Student: What are we starting from, and how does it sit?

Tutor: You have the pair to hand?

Student: The target is an acylphosphatase from an Acidobacteriota bacterium: MRIQAKHIIVHGRVQGVGFRYFVRDAAARLELAGDVRNRPDSTVEIVVEGPPGPVGEFVREVGRGPALARVERLDVDDLPAGGNYRSFTIEGR

The starting design is a 93-residue minibinder: MSELLKQKVKIIIPLAFLKNMDDKQLDKVMEAVDKAIKYPNEPPKLPGTITMTGTLASAINLIIDMIEEKLKKHPEMKKLKEVIEKLKSILSQ

Structure prediction before any mutation:
């Protein structure tokens, strides 16, 4: 089974609105690994790893966000798949 | 032609594509792919977008993955299938 990894920066009203929990829950439903964290510049940073199909759906879910969020831009970059993640976690505070 | 697919590109498509894949958004996605093929070094200037950075192949595959998930839920949307076929044709060059 082929896996891929993506680095995603989420811009908008995305901190303090339950975004990280939304992301973790989406990743869990899709059986994806990686992490999510708030950044000091008010963005949300995600690393996600898993099969292409589920990763595509995950990106769509991130673009939608929870009801109180307003996603204004996504920056999605390729990463080498390392296989180092065992689950999806919320990092930092 | 496979060298083109390995080229690093920046594809920018509207965020609305993640929320609805109507004919207008699908046309904009195909235009963005076409522009990335013709002008790989010209960054677009649109706010409210997804920026996908990686190889042309990686970006096209992510777009296909997102459309395929929508098509599974809405097989009656014929334009989704048409766009997938066009994108796959590009990948097979």
């Amino acid at each position: 089974m082929r896996i891929q990894a993506k680095h995603i920066i989420v811009h908008g009203r995305v901190q303090g609105v339950g975004f990280r929990y939304f992301v973790r829950d989406a990743a869990a439903r899709l059986e994806l690994a990686g992490d999510v964290r708030n950044r000091p510049d008010s963005t949300v940073e995600i690393v996600v790893e898993g099969p292409p199909g589920p990763v595509g759906e995950f990106v769509r879910e991130v673009g939608r966000g929870p009801a109180l969020a307003r996603v204004e831009r996504l920056d999605v970059d390729d990463l080498p798949a390392g296989g180092n993640y065992r689950s999806f976690t919320i990092e930092g505070r | 032609m496979s060298e083109l697919l390995k080229q690093k590109v920046k594809i920018i498509i509207p965020l609305a594509f993640l929320k609805n894949m109507d004919d207008k958004q699908l046309d904009k996605v195909m235009e963005a792919v076409d522009k990335a093929i013709k002008y790989p070094n010209e960054p677009p200037k649109l706010p409210g977008t997804i920026t996908m950075t990686g190889t042309l192949a990686s970006a096209i595959n992510l777009i296909i993955d997102m459309i395929e998930e929508k098509l599974k839920k809405h097989p009656e949307m014929k334009k989704l299938k048409e766009v997938i076929e066009k994108l796959k044709s590009i990948l097979s060059q």

Tutor: The structures and binding effects are all predictions and may be mistaken. The binder's second strand pairs, backbone to backbone, with the target's strand at Leu74, Val76 and Asp78. Binder Leu18, Met21 and Met66 gather around Arg60 on a neighboring target helix. Each round alters the working design, the best binder so far.

Student: What does Leu62 to Thr, in the binder's fourth helix, do?

Tutor: It is computed to be unfavorable. Leu62 lightly touches the target's Val59 and Val76, while the variant has no reliable placement. Threonine may be too short and polar for that greasy spot.

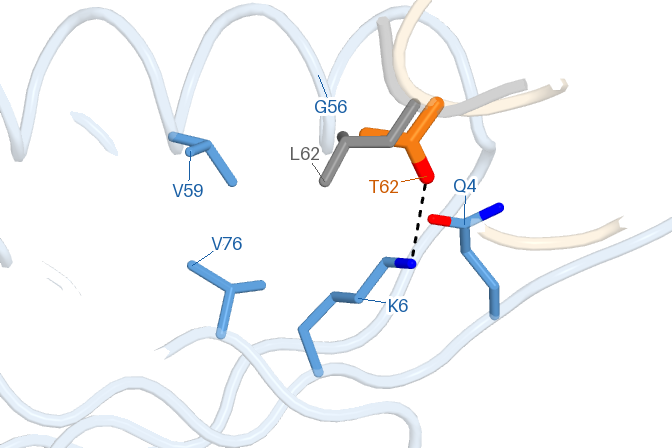
Leu62 to Thr near target Val59 and Val76, with the old side chain gray, the new one orange and target residues blue. The close-ups each come from a single predicted structure, whose polar contacts are dashed; the description keeps to bonds found in a majority of the models.

Student: And Leu18 to Asn, in the second helix, with Leu62 to Met?

Tutor: The pair is expected to hurt. Leu18 rested against target Arg60, and now the binder's position is uncertain. Neither change can be blamed individually.

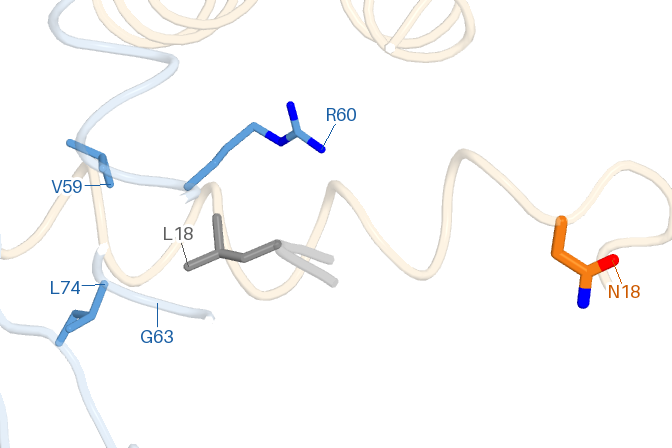
Leu18 to Asn near target Val59, Arg60 and Gly63, with the variant laid onto the earlier pose.

Student: What about Thr51 to Ile, on the pairing strand, plus Ser58 to Tyr, in the fourth helix?

Tutor: Together they are predicted to destabilize the complex. Ser58 hydrogen-bonded to target Lys6 and Asp78, and the variant finds no convincing pose. Tyrosine could be too bulky there, but this round cannot separate the changes.

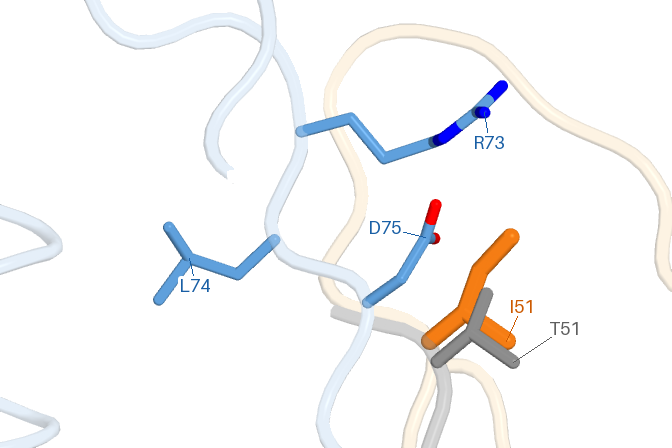
Thr51 to Ile beside target Arg73, Leu74 and Asp75.

Student: Suppose Ser58 goes to Thr, and Met52, on the strand, to Ile?

Tutor: That is computed to be strongly favorable, and both enter the working design. Thr58 keeps the hydrogen bond to target Asp78, though not Lys6. Ile52 grazes target Val76 as methionine did, and binder Leu15 gains contact with target Leu74. These modest differences hardly explain the gain, and neither change earns sole credit.

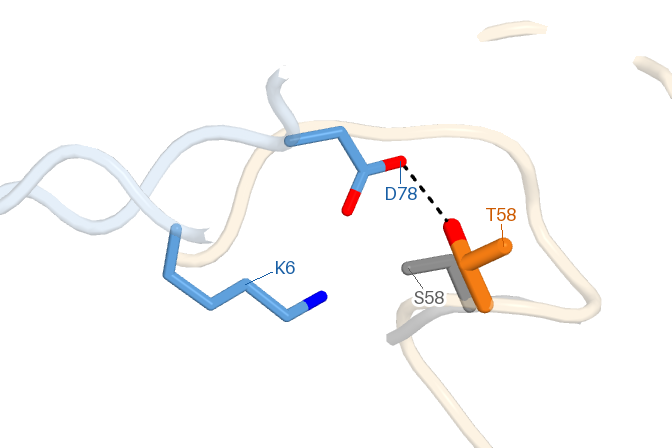
Ser58 to Thr with target Lys6 and Asp78.

Student: How do Pro47 to Ala, in a loop, and Thr51 to Tyr fare?

Tutor: They are expected to hurt. Tyr51 keeps the strand pairing and leans on target Arg73, but Ala47 loses proline's faint contacts, and binder Thr53 loses its backbone bond to target Asp78.

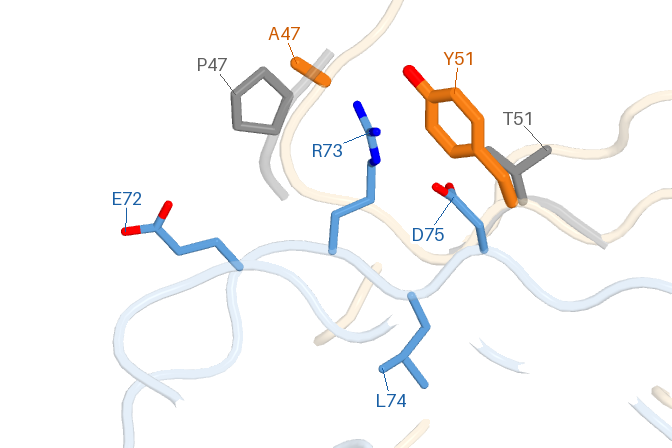
Thr51 to Tyr and Pro47 to Ala near target Glu72, Arg73 and Asp75.

Student: What happens with Leu18 to Asp?

Tutor: It is predicted to destabilize the complex. Aspartate makes no lasting contact, and the binder shifts, taking its Leu15 off target Val71, Glu72 and Leu74. Leucine presumably suits the hydrocarbon stem of the target's Arg60, which an opposite charge fails to hold.

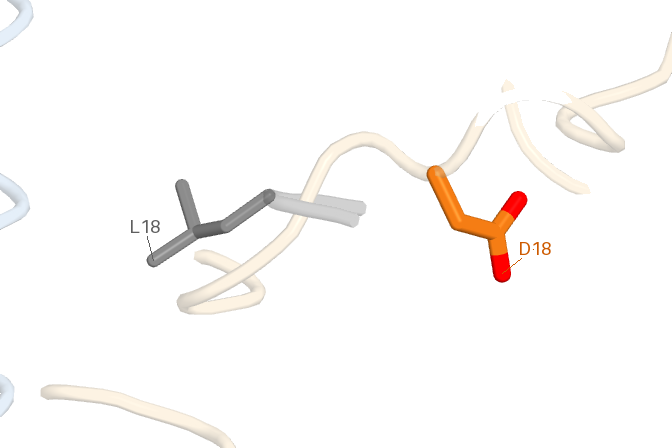
Leu18 to Asp, with the old binder laid onto the new pose and no target residue close enough to draw.

Student: And Met66 to Pro, in the fourth helix?

Tutor: The change is computed to be unfavorable. Methionine spanned target Gly56, Val59 and Arg60; proline reaches only Arg60, and the binder moves. Proline also lacks the amide hydrogen a helix needs, so it may distort this one.

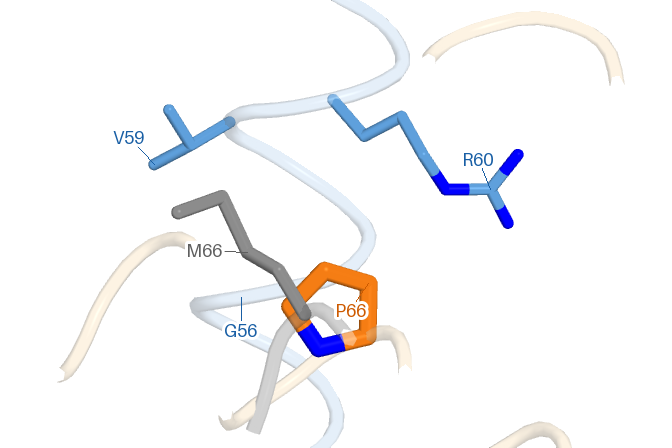
Met66 to Pro against target Gly56, Val59 and Arg60.

Student: What does Leu62 to Gln give?

Tutor: It is expected to hurt badly. As with threonine, no dependable pose emerges. Glutamine has ample length, which suggests that polarity near the target's valines is a problem, although leucine may also support the binder's own fold.

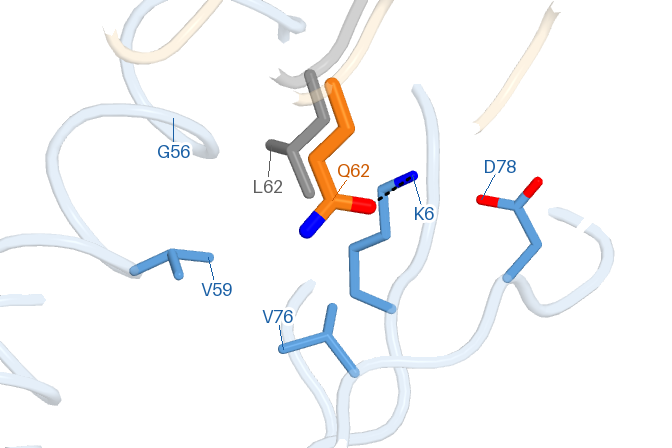
Leu62 to Gln near target Lys6, Val59 and Val76.

Student: How about Gly54 to Asn, on the pairing strand?

Tutor: That is predicted to destabilize the complex greatly. Glycine only brushed target Asp78. Asparagine bonds to the backbone of target Val76 and touches Asp77, but binder Thr49 and Thr53 lose their backbone bonds to target Leu74 and Asp78. Adding a side chain seems to disrupt the pairing.

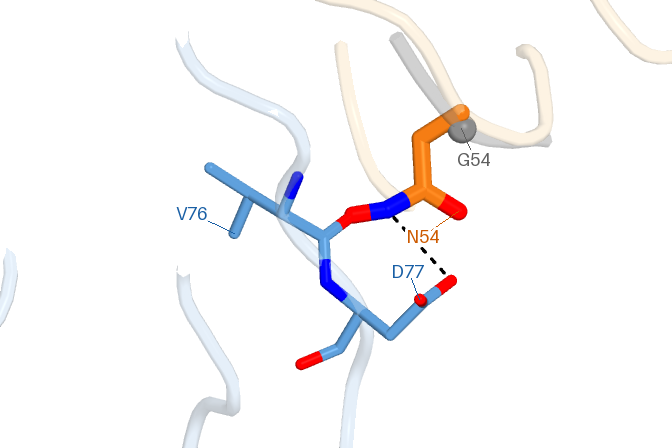
Gly54 to Asn by target Val76 and Asp77, with the old binder laid onto the new pose.

Student: And Thr51 to Phe?

Tutor: This is computed to be unfavorable. The ring lies on target Arg73 and Asp75 and the backbone bonds survive, but binder Ile50 loses contact with target Val76. A large ring may fit awkwardly here, consistent with the tyrosine round.

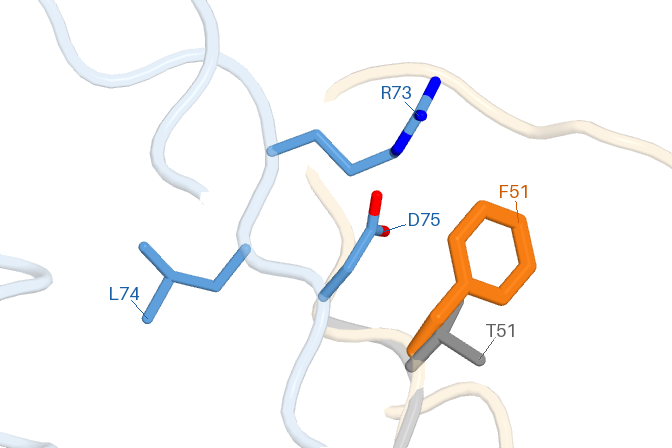
Thr51 to Phe beside target Arg73, Leu74 and Asp75.

Student: What of Lys19 to Tyr, in the second helix?

Tutor: It is expected to help, and joins the working design. Lysine scarcely met target Arg64, whereas tyrosine settles against it, and binder Leu18 gains a backbone hydrogen bond with target Arg60. An aromatic ring is a good partner for arginine, and removing a like charge probably contributes.

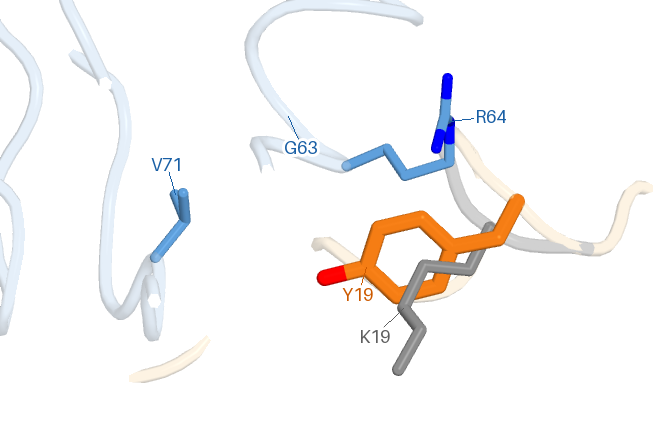
Lys19 to Tyr near target Gly63, Arg64 and Val71.

Student: What about Glu69 to Lys, in the fourth helix?

Tutor: The swap is predicted to destabilize the complex. Glu69 sat near the similarly charged target Glu57, and lysine forms a salt bridge with it. That looks attractive, so the contacts leave this result unexplained.

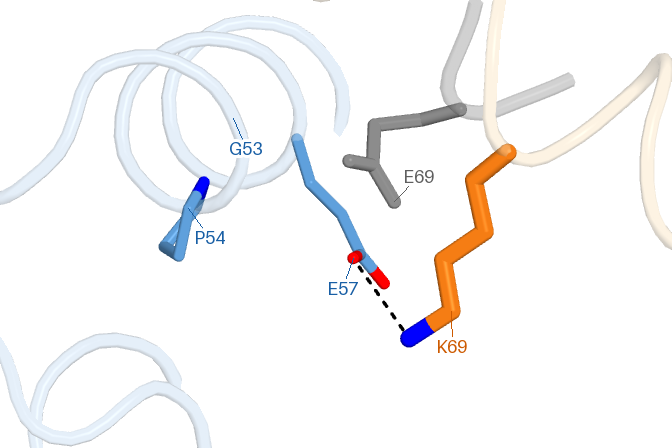
Glu69 to Lys near target Gly53, Pro54 and Glu57.

Student: And Thr51 to Glu with Met66 to Leu?

Tutor: They are computed to be about neutral, so neither is kept. The strand slides: Glu51 pairs with target Glu72 and Leu74 instead of Leu74 and Val76, and touches Arg73. Leu66 retains only target Arg60. Gains and losses may cancel.

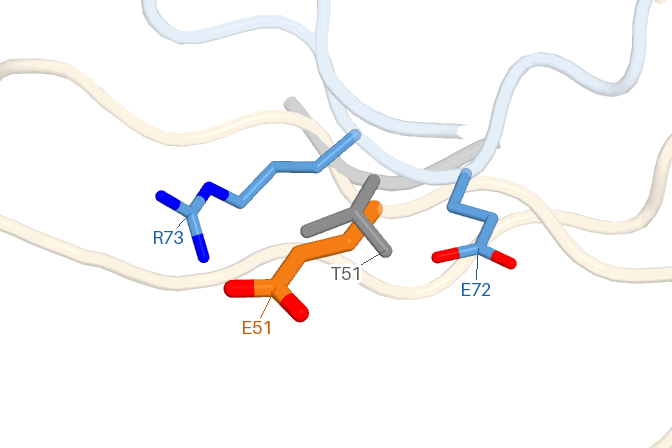
Thr51 to Glu by target Glu72 and Arg73, with the old binder laid onto the new pose.

Student: What does Thr51 to Ile do by itself?

Tutor: It is expected to help greatly, and goes into the working design. Ile51 adopts the same shifted pairing and rests on target Arg73. Binder Leu15 leaves its target contacts, but Lys8 forms a salt bridge with target Asp77, and Leu18 engages target Gly63 and Arg64. Isoleucine's branched, nonpolar shape plausibly suits both the strand and the arginine stem. That casts suspicion on Tyr58 in the earlier pairing, though the surrounding design has since changed.

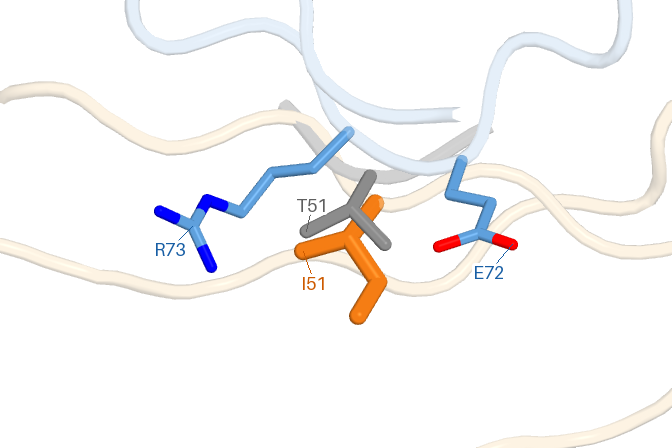
Thr51 to Ile by target Glu72 and Arg73, with the old binder laid onto the new pose.

Student: How about Ser2 to Ala, in the first helix, and Leu46 to Ala, in a loop?

Tutor: The predicted effect is negligible, and the working design stays. Neither position touches the target consistently, before or after.

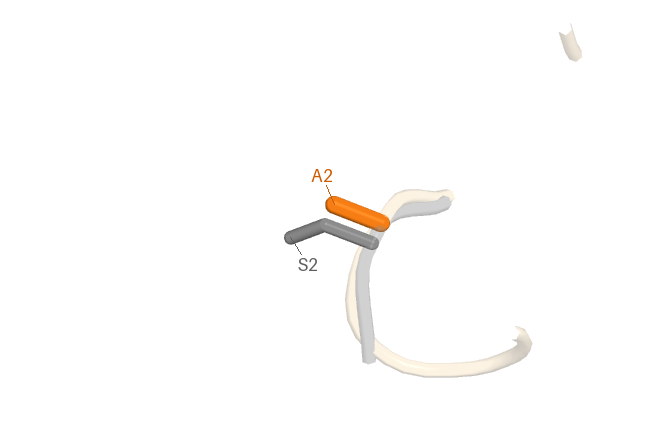
Ser2 to Ala, with no target residue close enough to draw.

Student: And Tyr19 to Pro?

Tutor: That is computed to be strongly unfavorable. The ring's contact with target Arg64 disappears, and proline merely skims Arg60. Binder Leu18 loses its bond to Arg64, and binder Ile50 leaves target Val71 and Leu74. Helix distortion may add to the loss.

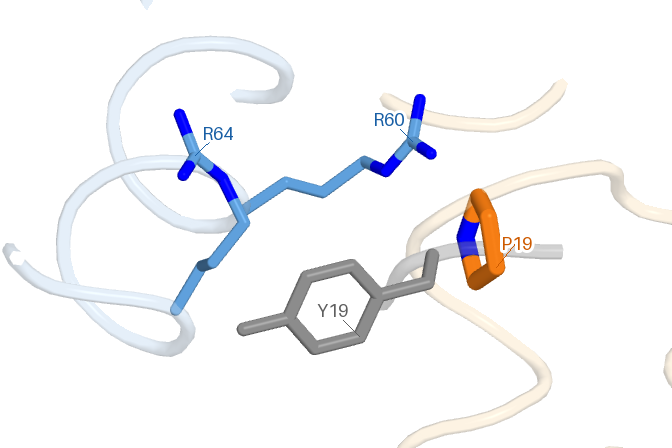
Tyr19 to Pro near target Arg60 and Arg64.

Student: What about Ser2 to Ala with Lys70 to Tyr, in the fourth helix?

Tutor: They are expected to make little difference, and are not kept. Ala2 stays clear of the target, and Tyr70 only grazes target Arg60, where lysine had no stable contact.

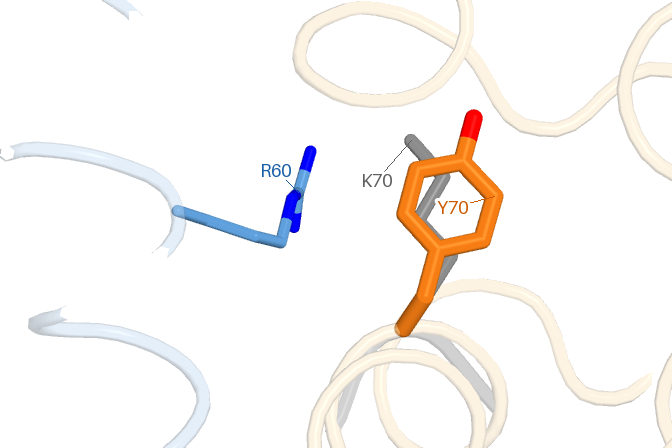
Lys70 to Tyr near target Arg60.

Student: Which design comes out best overall?

Tutor: The one carrying Tyr19, Ile51, Ile52 and Thr58, predicted to bind far better than the start, with a confidently modelled interface: MSELLKQKVKIIIPLAFLYNMDDKQLDKVMEAVDKAIKYPNEPPKLPGTIIITGTLATAINLIIDMIEEKLKKHPEMKKLKEVIEKLKSILSQ

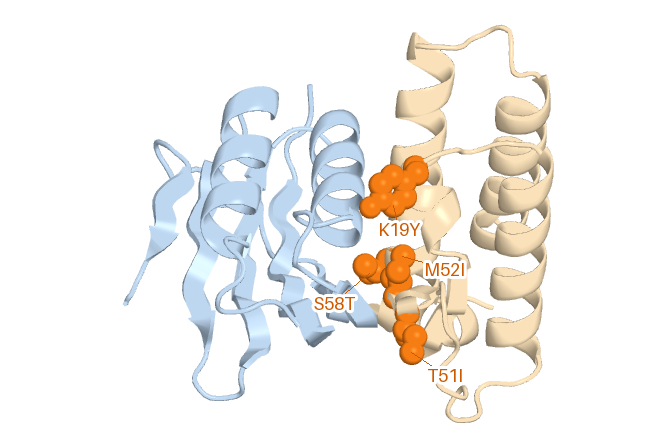
The final complex, with the target pale blue, the binder pale orange and the changed side chains as orange spheres.

Student: So what does this target want from a binder?

Tutor: The predictions favor a strand whose positions 51 and 53 pair with the target's Glu72, Leu74 and Val76, with isoleucine at 51 against target Arg73 and glycine retained at 54. They favor nonpolar binder side chains over the target's helix and strand: Leu18 at Arg60 and Gly63, Ile50 at Val71 and Leu74, Leu62 at Val59 and Val76, and Met66 at Gly56, Val59 and Arg60. Binder Tyr19 supplies a ring for target Arg64, while the small hydroxyl side chain of Thr58 meets target Asp78.

They disfavor polar replacements at binder positions 18 and 62, proline at 19 or 66, aromatic rings at 51, and lysine at 69 despite its salt bridge.